The target is a chemotaxis protein from Bacillota, and the binder is a nanobody; each is numbered sequentially along the chain shown.

Target sequence: MTKEDQAFLDRITAYINKKSINSDPNQRATATTSQQIDKLKPIFMKIANEDGCEISDVLVRYMDLSSQAAAEKAAREQADTVDLGSLLKM

Starting nanobody: QVQLVESGGGLVQAGGSLRLSCAASGSISNFYSMGWYRQAPGKERELVAAIILFIDRTYYADSVKGRFTISRDNAKNTVYLQMNSLKPEDTAVYYCAAHRLIDPNPYWGQGTQVTVSS

Every structure and binding effect described here comes from computation; none has been measured.

The first mutant, F31Y + N105D, is built on the starting nanobody, which serves as the reference. F31 sits in CDR1 and N105 in CDR3. The starting nanobody has no reliable modelled pose, so neither residue can be assigned a contact. Predicted affinity is about level with the reference, which stays in place. In the mutant's model, the backbone of Y31 hydrogen-bonds to target T33, while D105 makes only marginal contact with target K73. Tyrosine adds a hydroxyl to the ring, but the contact seen at 31 comes from the backbone, so the new group has no visible role.

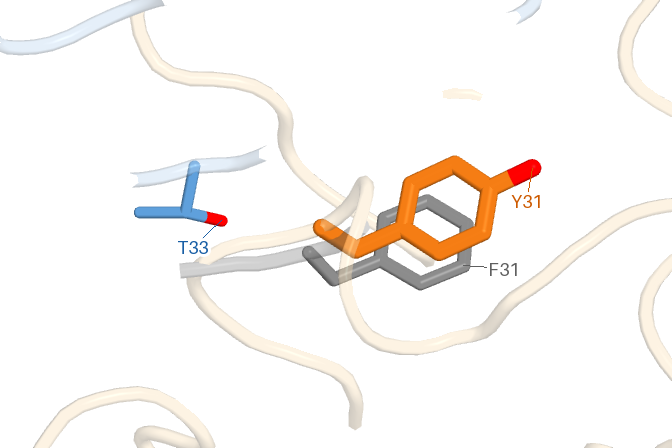
F31Y beside target T33, with the old side chain gray, the new one orange and the target blue. Dashes in these pictures mark polar contacts in a single prediction; the text counts only contacts that most of the models share.

The second mutant, F31H + Y32H + H99S, changes two neighboring CDR1 aromatics and one CDR3 residue. The reference still offers no dependable contacts for any of them. By the model, this mutant is about as likely to bind as the reference, which is kept. No trustworthy pose emerges for the new residues either, so the contacts cannot say whether histidine or serine suits these places.

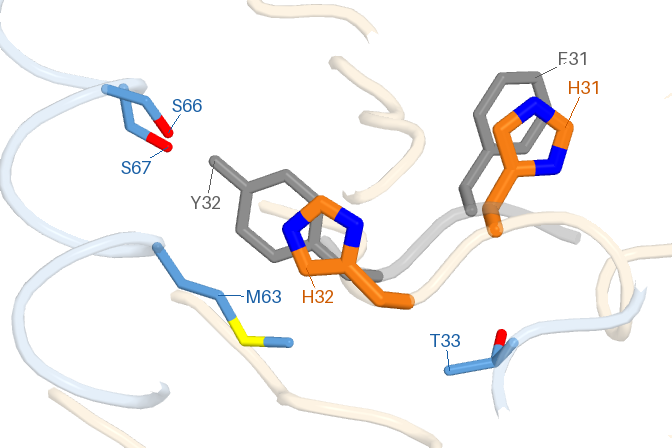
Y32H and F31H, drawn with target T33, M63, S66 and S67.

Y32F + P106L removes a hydroxyl from CDR1 and swaps a CDR3 proline for leucine. The old contacts remain undefined. In silico the mutant performs on a par with the reference and is not carried forward. Its own placement is equally uncertain, leaving nothing structural to explain the result.

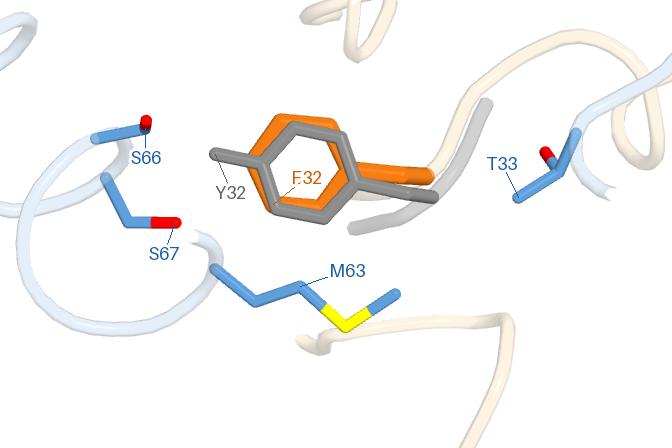
Y32F, drawn with target T33, M63, S66 and S67.

The next mutant, H99R + I102L, changes two CDR3 positions, again without reliable starting contacts. Predicted affinity rises by a large margin, and this mutant becomes the reference. Its model now has a confident interface. The R99 side chain hydrogen-bonds to the backbone of target S66 and lies against that residue. L102 nestles among I16, N22, Q36 and L40, while its own backbone hydrogen-bonds to N22 and Q36. A polar, extended arginine plausibly suits the serine, and a nonpolar leucine the greasy part of the pocket, but the two changes arrive together and cannot be ranked.

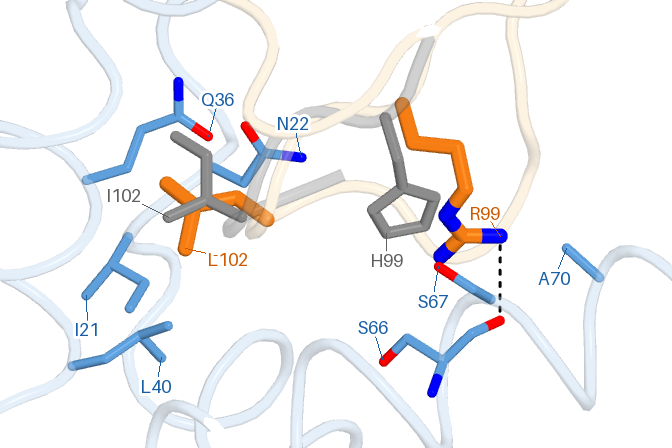
I102L and H99R, with target I21, N22, Q36, L40, S66, S67 and A70.

R99P + R100K alters adjacent CDR3 arginines. In the reference, R99 holds S66 as just described. R100 hydrogen-bonds to target N22 and to the backbone of R28, and rests against R28 and Q36, although its positive charge lies close to that of R28. The mutant falls far short of the reference in silico, so the reference stands. Neither new residue has a dependable pose. Proline cannot supply arginine's side-chain hydrogen bonds, which may contribute, but the lysine change is present too.

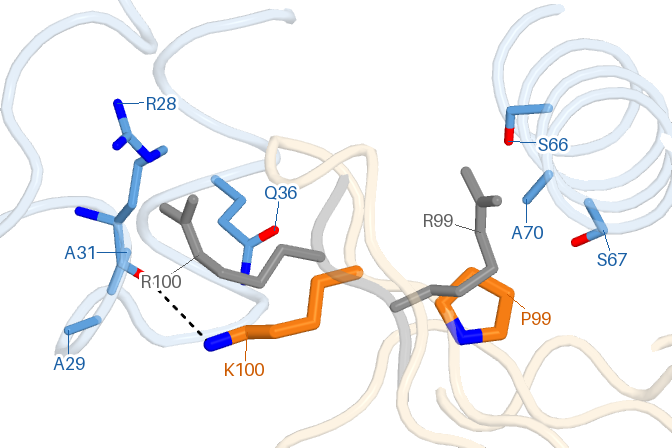
R100K and R99P, with target R28, A29, A31, Q36, S66, S67 and A70.

R100K + P106A keeps R99 and revisits position 100. R100 has the contacts already given, and P106 sits against target A70. This mutant is much less likely to bind than the reference, by the model, and is dropped. No confident contacts remain at either position. Lysine keeps the positive charge near R28 but has fewer hydrogen-bonding groups than arginine, a possible weakness; the smaller alanine at 106 may matter as well.

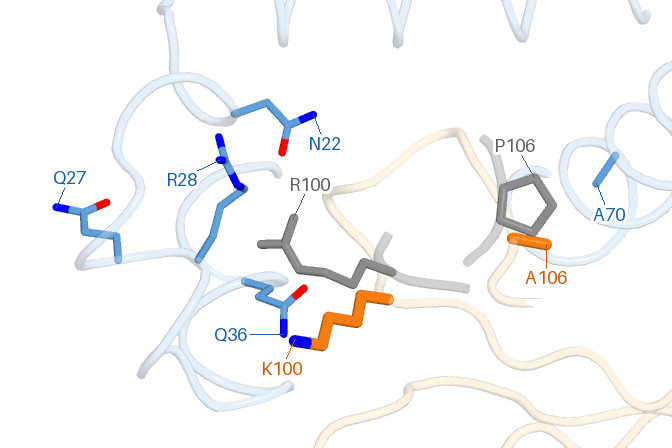
R100K and P106A, with target N22, Q27, R28, Q36 and A70.

S29Q + R100Q + N105Y spans CDR1 and CDR3. S29 hydrogen-bonds to target T33 through its backbone, R100 makes its N22 and R28 contacts, and N105 hydrogen-bonds to K73. Predicted affinity falls sharply, and the reference is unchanged. The model gives no reliable placement for the three replacements. Q100 removes the like charge beside R28, so that removal is evidently not enough to rescue this combination; the contacts do not show which change does the damage.

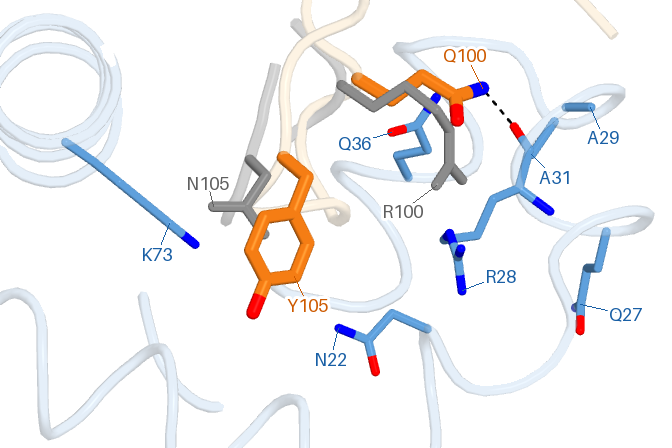
R100Q and N105Y, with target N22, Q27, R28, A29, A31, Q36 and K73.

In R99V + D103Q, both CDR3 changes remove a charge. R99 makes its S66 contacts, while D103 hydrogen-bonds to N22 and forms a salt bridge with target R28. The mutant underperforms the reference by a wide margin in silico and is set aside. V99 has no lasting contact, and Q103 only grazes N22 and R28. The backbone hydrogen bonds of S29 and N30 also disappear, though F54 gains contact with S34. A neutral glutamine cannot replace the salt bridge, nor valine the hydrogen bond, which fits the decline.

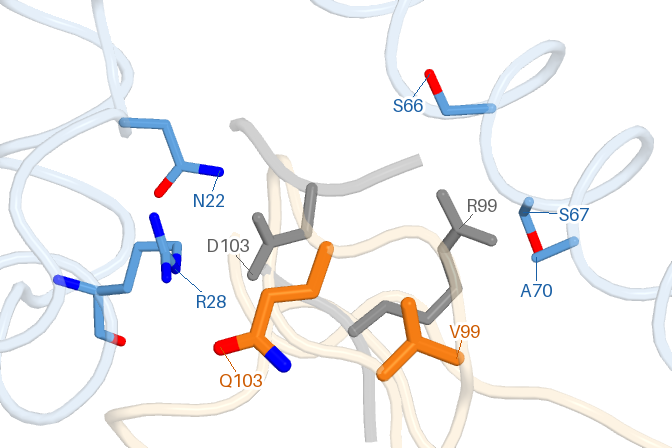
D103Q and R99V, with target N22, R28, S66, S67 and A70.

N30I + I52N + L102I touches all three CDRs. N30 hydrogen-bonds to Q36 through its backbone, I52 sits against target M63, and L102 occupies its pocket near I16 and L40. This mutant greatly outperforms the reference in silico and takes its place. I30 keeps the backbone bond and adds contact with T30, whereas N52 hardly meets M63. I102, a return to the starting residue, now lies against I21, R28, Q36 and L40. F54 and L101 both gain M63, while R100 and D103 lose their hydrogen bonds to N22 and P106 loses A70. Extra nonpolar contact may outweigh those losses, though no single change can claim the gain.

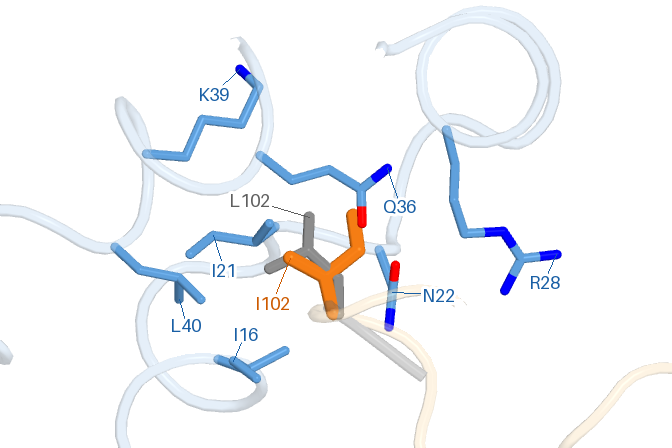
L102I, with target I16, I21, N22, R28, Q36, K39 and L40.

Y32T + L101M changes one residue in CDR1 and one in CDR3. Y32 hydrogen-bonds to T33 through its backbone and to S67 through its side chain, and its ring covers M63. L101 is embedded among Q36, I37, L59, Y62 and M63, with backbone hydrogen bonds to Q36 and Y62. Predicted affinity drops steeply, leaving the reference in force. The whole pose shifts: T32 still reaches T33 and M63, and M101 still meets I37, L59 and Y62, but R99 loses S66. Threonine lacks an aromatic ring to cover M63, one plausible cause among several.

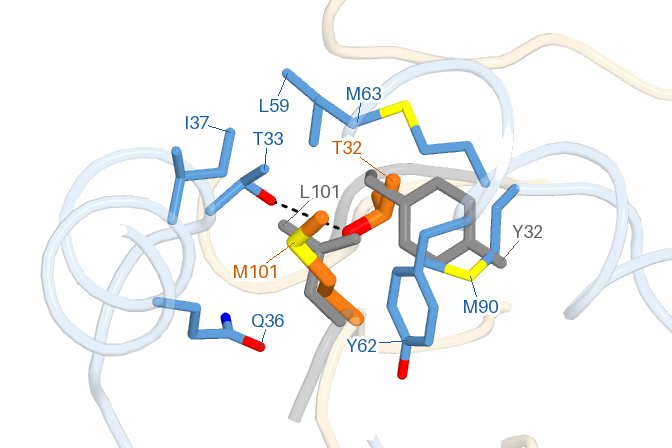
L101M and Y32T, with target T33, Q36, I37, L59, Y62, M63 and M90.

I30V + Y32L + R99G trims three side chains. I30 lies on T30, Y32 makes the contacts just listed, and R99 rests on S66 and A70. The model rates this mutant far less likely to bind, and the reference holds. V30 largely preserves its local contacts and L32 still meets M63, but G99 touches nothing steadily and the pose moves. Glycine has no side chain with which to reach S66 or A70, a likely part of the loss.

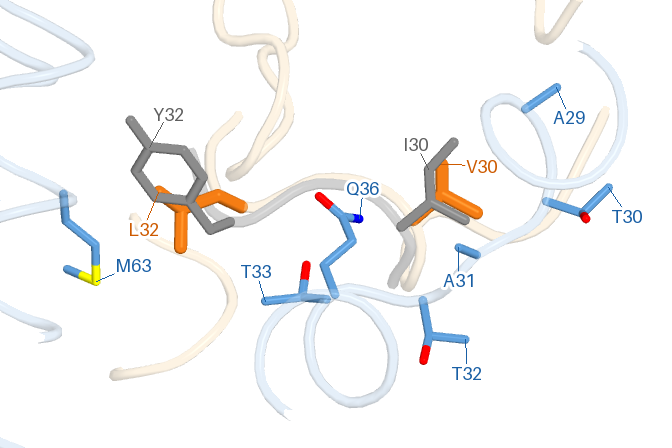
I30V and Y32L, with target A29, T30, A31, T32, T33, Q36 and M63.

Y32H + L101E + I102R places polar or charged groups at three contact positions. Y32 and L101 have the roles described above, and I102 sits against I21, R28, Q36 and L40. In silico this mutant trails the reference badly and is discarded. None of the replacements has a confident pose. Glutamate at 101 and arginine at 102 would put charge where the target offers largely nonpolar surface, and R102 would also approach positively charged R28, so a poor fit is unsurprising.

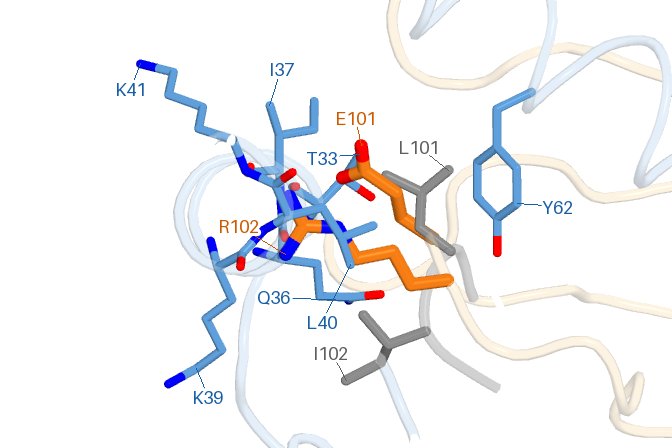
L101E and I102R laid onto the earlier design's pose, with target T33, Q36, I37, K39, L40, K41 and Y62.

Y32F + R100A again removes the hydroxyl at 32 and shortens position 100. Y32 bonds to T33 and S67 and covers M63; R100 now hydrogen-bonds to the backbone of R28 and sits against Q36, still close to R28's like charge. Predicted affinity rises clearly, and this mutant becomes the reference. F32 keeps M63 but gives up both hydrogen bonds, and A100 merely brushes Q36. Elsewhere, I30 gains A29, R57 forms a salt bridge with target D64, and R99 gains a hydrogen bond to S66. Easing the repulsion near R28 may help, but the pairing leaves this unproven.

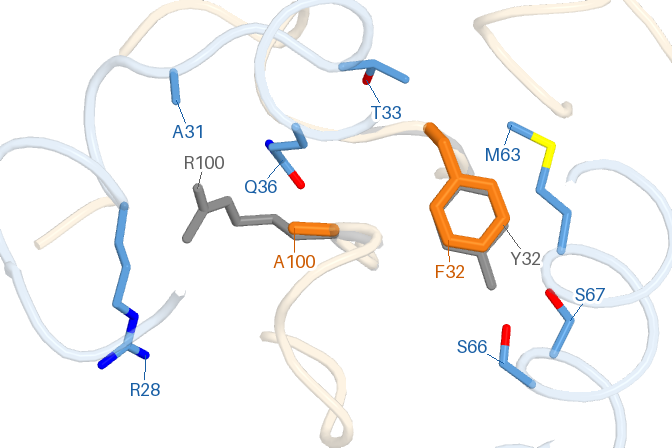
Y32F and R100A, with target R28, A31, T33, Q36, M63, S66 and S67.

R57G + D103P removes both partners that the binder contributes to two salt bridges: R57 with D64, and D103 with R28. The mutant is plainly less likely to bind than the reference, by the model, and is not adopted. G57 loses its contact, while P103 still lies against R28. N105 also loses K73, and L101 loses L59. Neither glycine nor proline carries a charge, so the missing ionic pairs offer a reasonable explanation.

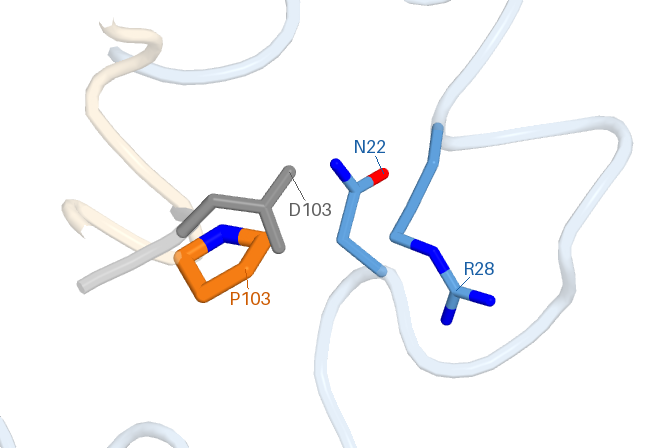
D103P, with target N22 and R28.

I30T + R57K + P104N makes three substitutions. I30 lies against A29, T30 and A31, R57 pairs with D64, and P104 has only slight contact with N22. Predicted affinity declines plainly, so the reference remains. T30 keeps T30 and A31 on the target but loses A29; K57 makes no steady contact despite its positive charge; N104 just reaches T13. Threonine is more polar than isoleucine, which may suit this mostly nonpolar contact less well.

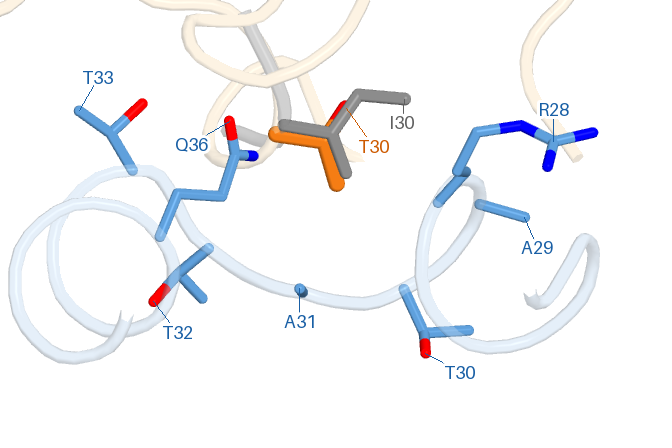
I30T, with target R28, A29, T30, A31, T32, T33 and Q36.

F54L + N105S changes CDR2 and CDR3. F54 sits against T33, I37 and M63, and N105 hydrogen-bonds to K73. The mutant roughly matches the reference in silico, which is retained. L54 keeps T33 and M63 but loses I37, and S105 has no stable partner. R99 also loses its hydrogen bond to the S66 backbone. Leucine remains nonpolar, perhaps why position 54 tolerates it.

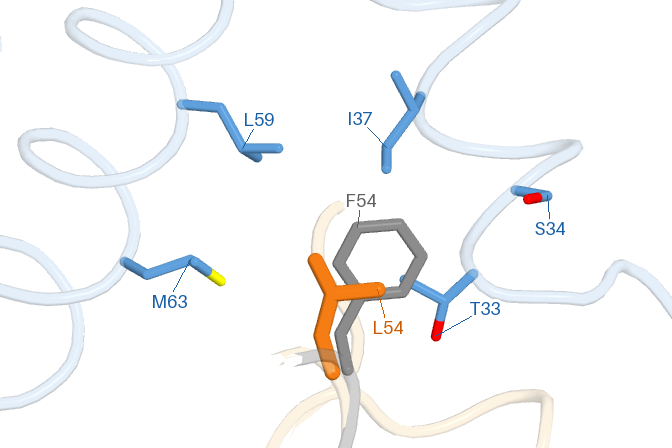
F54L, with target T33, S34, I37, L59 and M63.

F31A + F32M + N52L replaces two CDR1 aromatics and one CDR2 residue. F31 hydrogen-bonds to T33 through its backbone, F32 covers M63, and N52 barely reaches M63. Predicted affinity collapses relative to the reference, which is kept. The pose shifts even though M32 gains T33 and I37 and L52 meets V60 and M63. F54 loses M63, and A31 scarcely touches T33. More nonpolar contact at 32 and 52 does not compensate; losing two aromatic rings may be part of the reason.

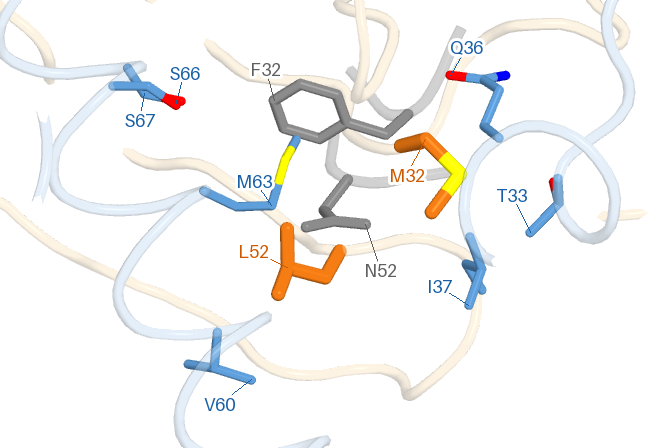
F32M and N52L, with target T33, Q36, I37, V60, M63, S66 and S67.

The best design overall is the Y32F + R100A mutant, predicted to bind far better than the starting nanobody. It differs from the start by N30I, Y32F, I52N, H99R and R100A.

Final nanobody: QVQLVESGGGLVQAGGSLRLSCAASGSISIFFSMGWYRQAPGKERELVAAINLFIDRTYYADSVKGRFTISRDNAKNTVYLQMNSLKPEDTAVYYCAARALIDPNPYWGQGTQVTVSS

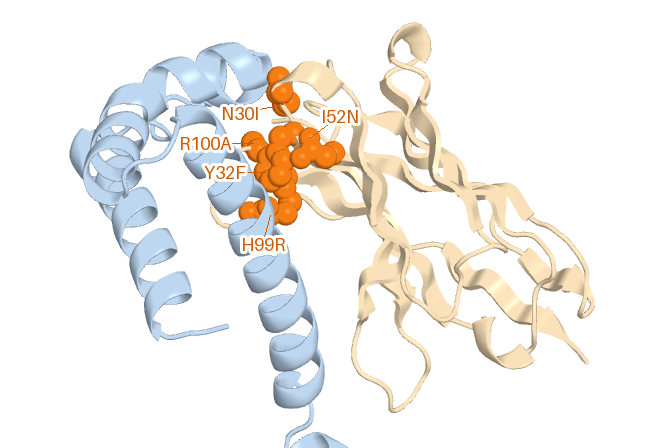
The whole final complex, with the target pale blue, the binder pale orange and the side chains that differ from the start as orange spheres.

For this target, the predictions favor a nonpolar center ringed by polar and charged contacts. Because every mutant combines changes, these lessons remain provisional. In CDR3, leucine at 101 suits the surface around I37, L59, Y62 and M63, and isoleucine or leucine at 102 suits the pocket near Q36 and L40; mutants placing charge at both fare badly. Arginine at 99 reaches S66, S67 and A70, and every mutant that removes it once a confident interface exists does much worse. Aspartate at 103 pairs with R28, and arginine at 57 with D64; lysine at 57 does not reproduce that contact.

In CDR1, an aromatic at 32 covers M63. Phenylalanine appears in the best design, whereas mutants with threonine, leucine, histidine or methionine there lose ground once the interface is defined. Isoleucine at 30 adds nonpolar contact near A29 and T30. At 54, phenylalanine and leucine both seem workable. Position 100 depends on context: alanine accompanies a gain, but lysine and glutamine accompany large losses in an earlier reference, so removing charge near R28 is no guaranteed benefit. The safest course the predictions suggest is to preserve the 99, 101, 102 and 103 contacts, avoid charge in the nonpolar center, and test changes singly.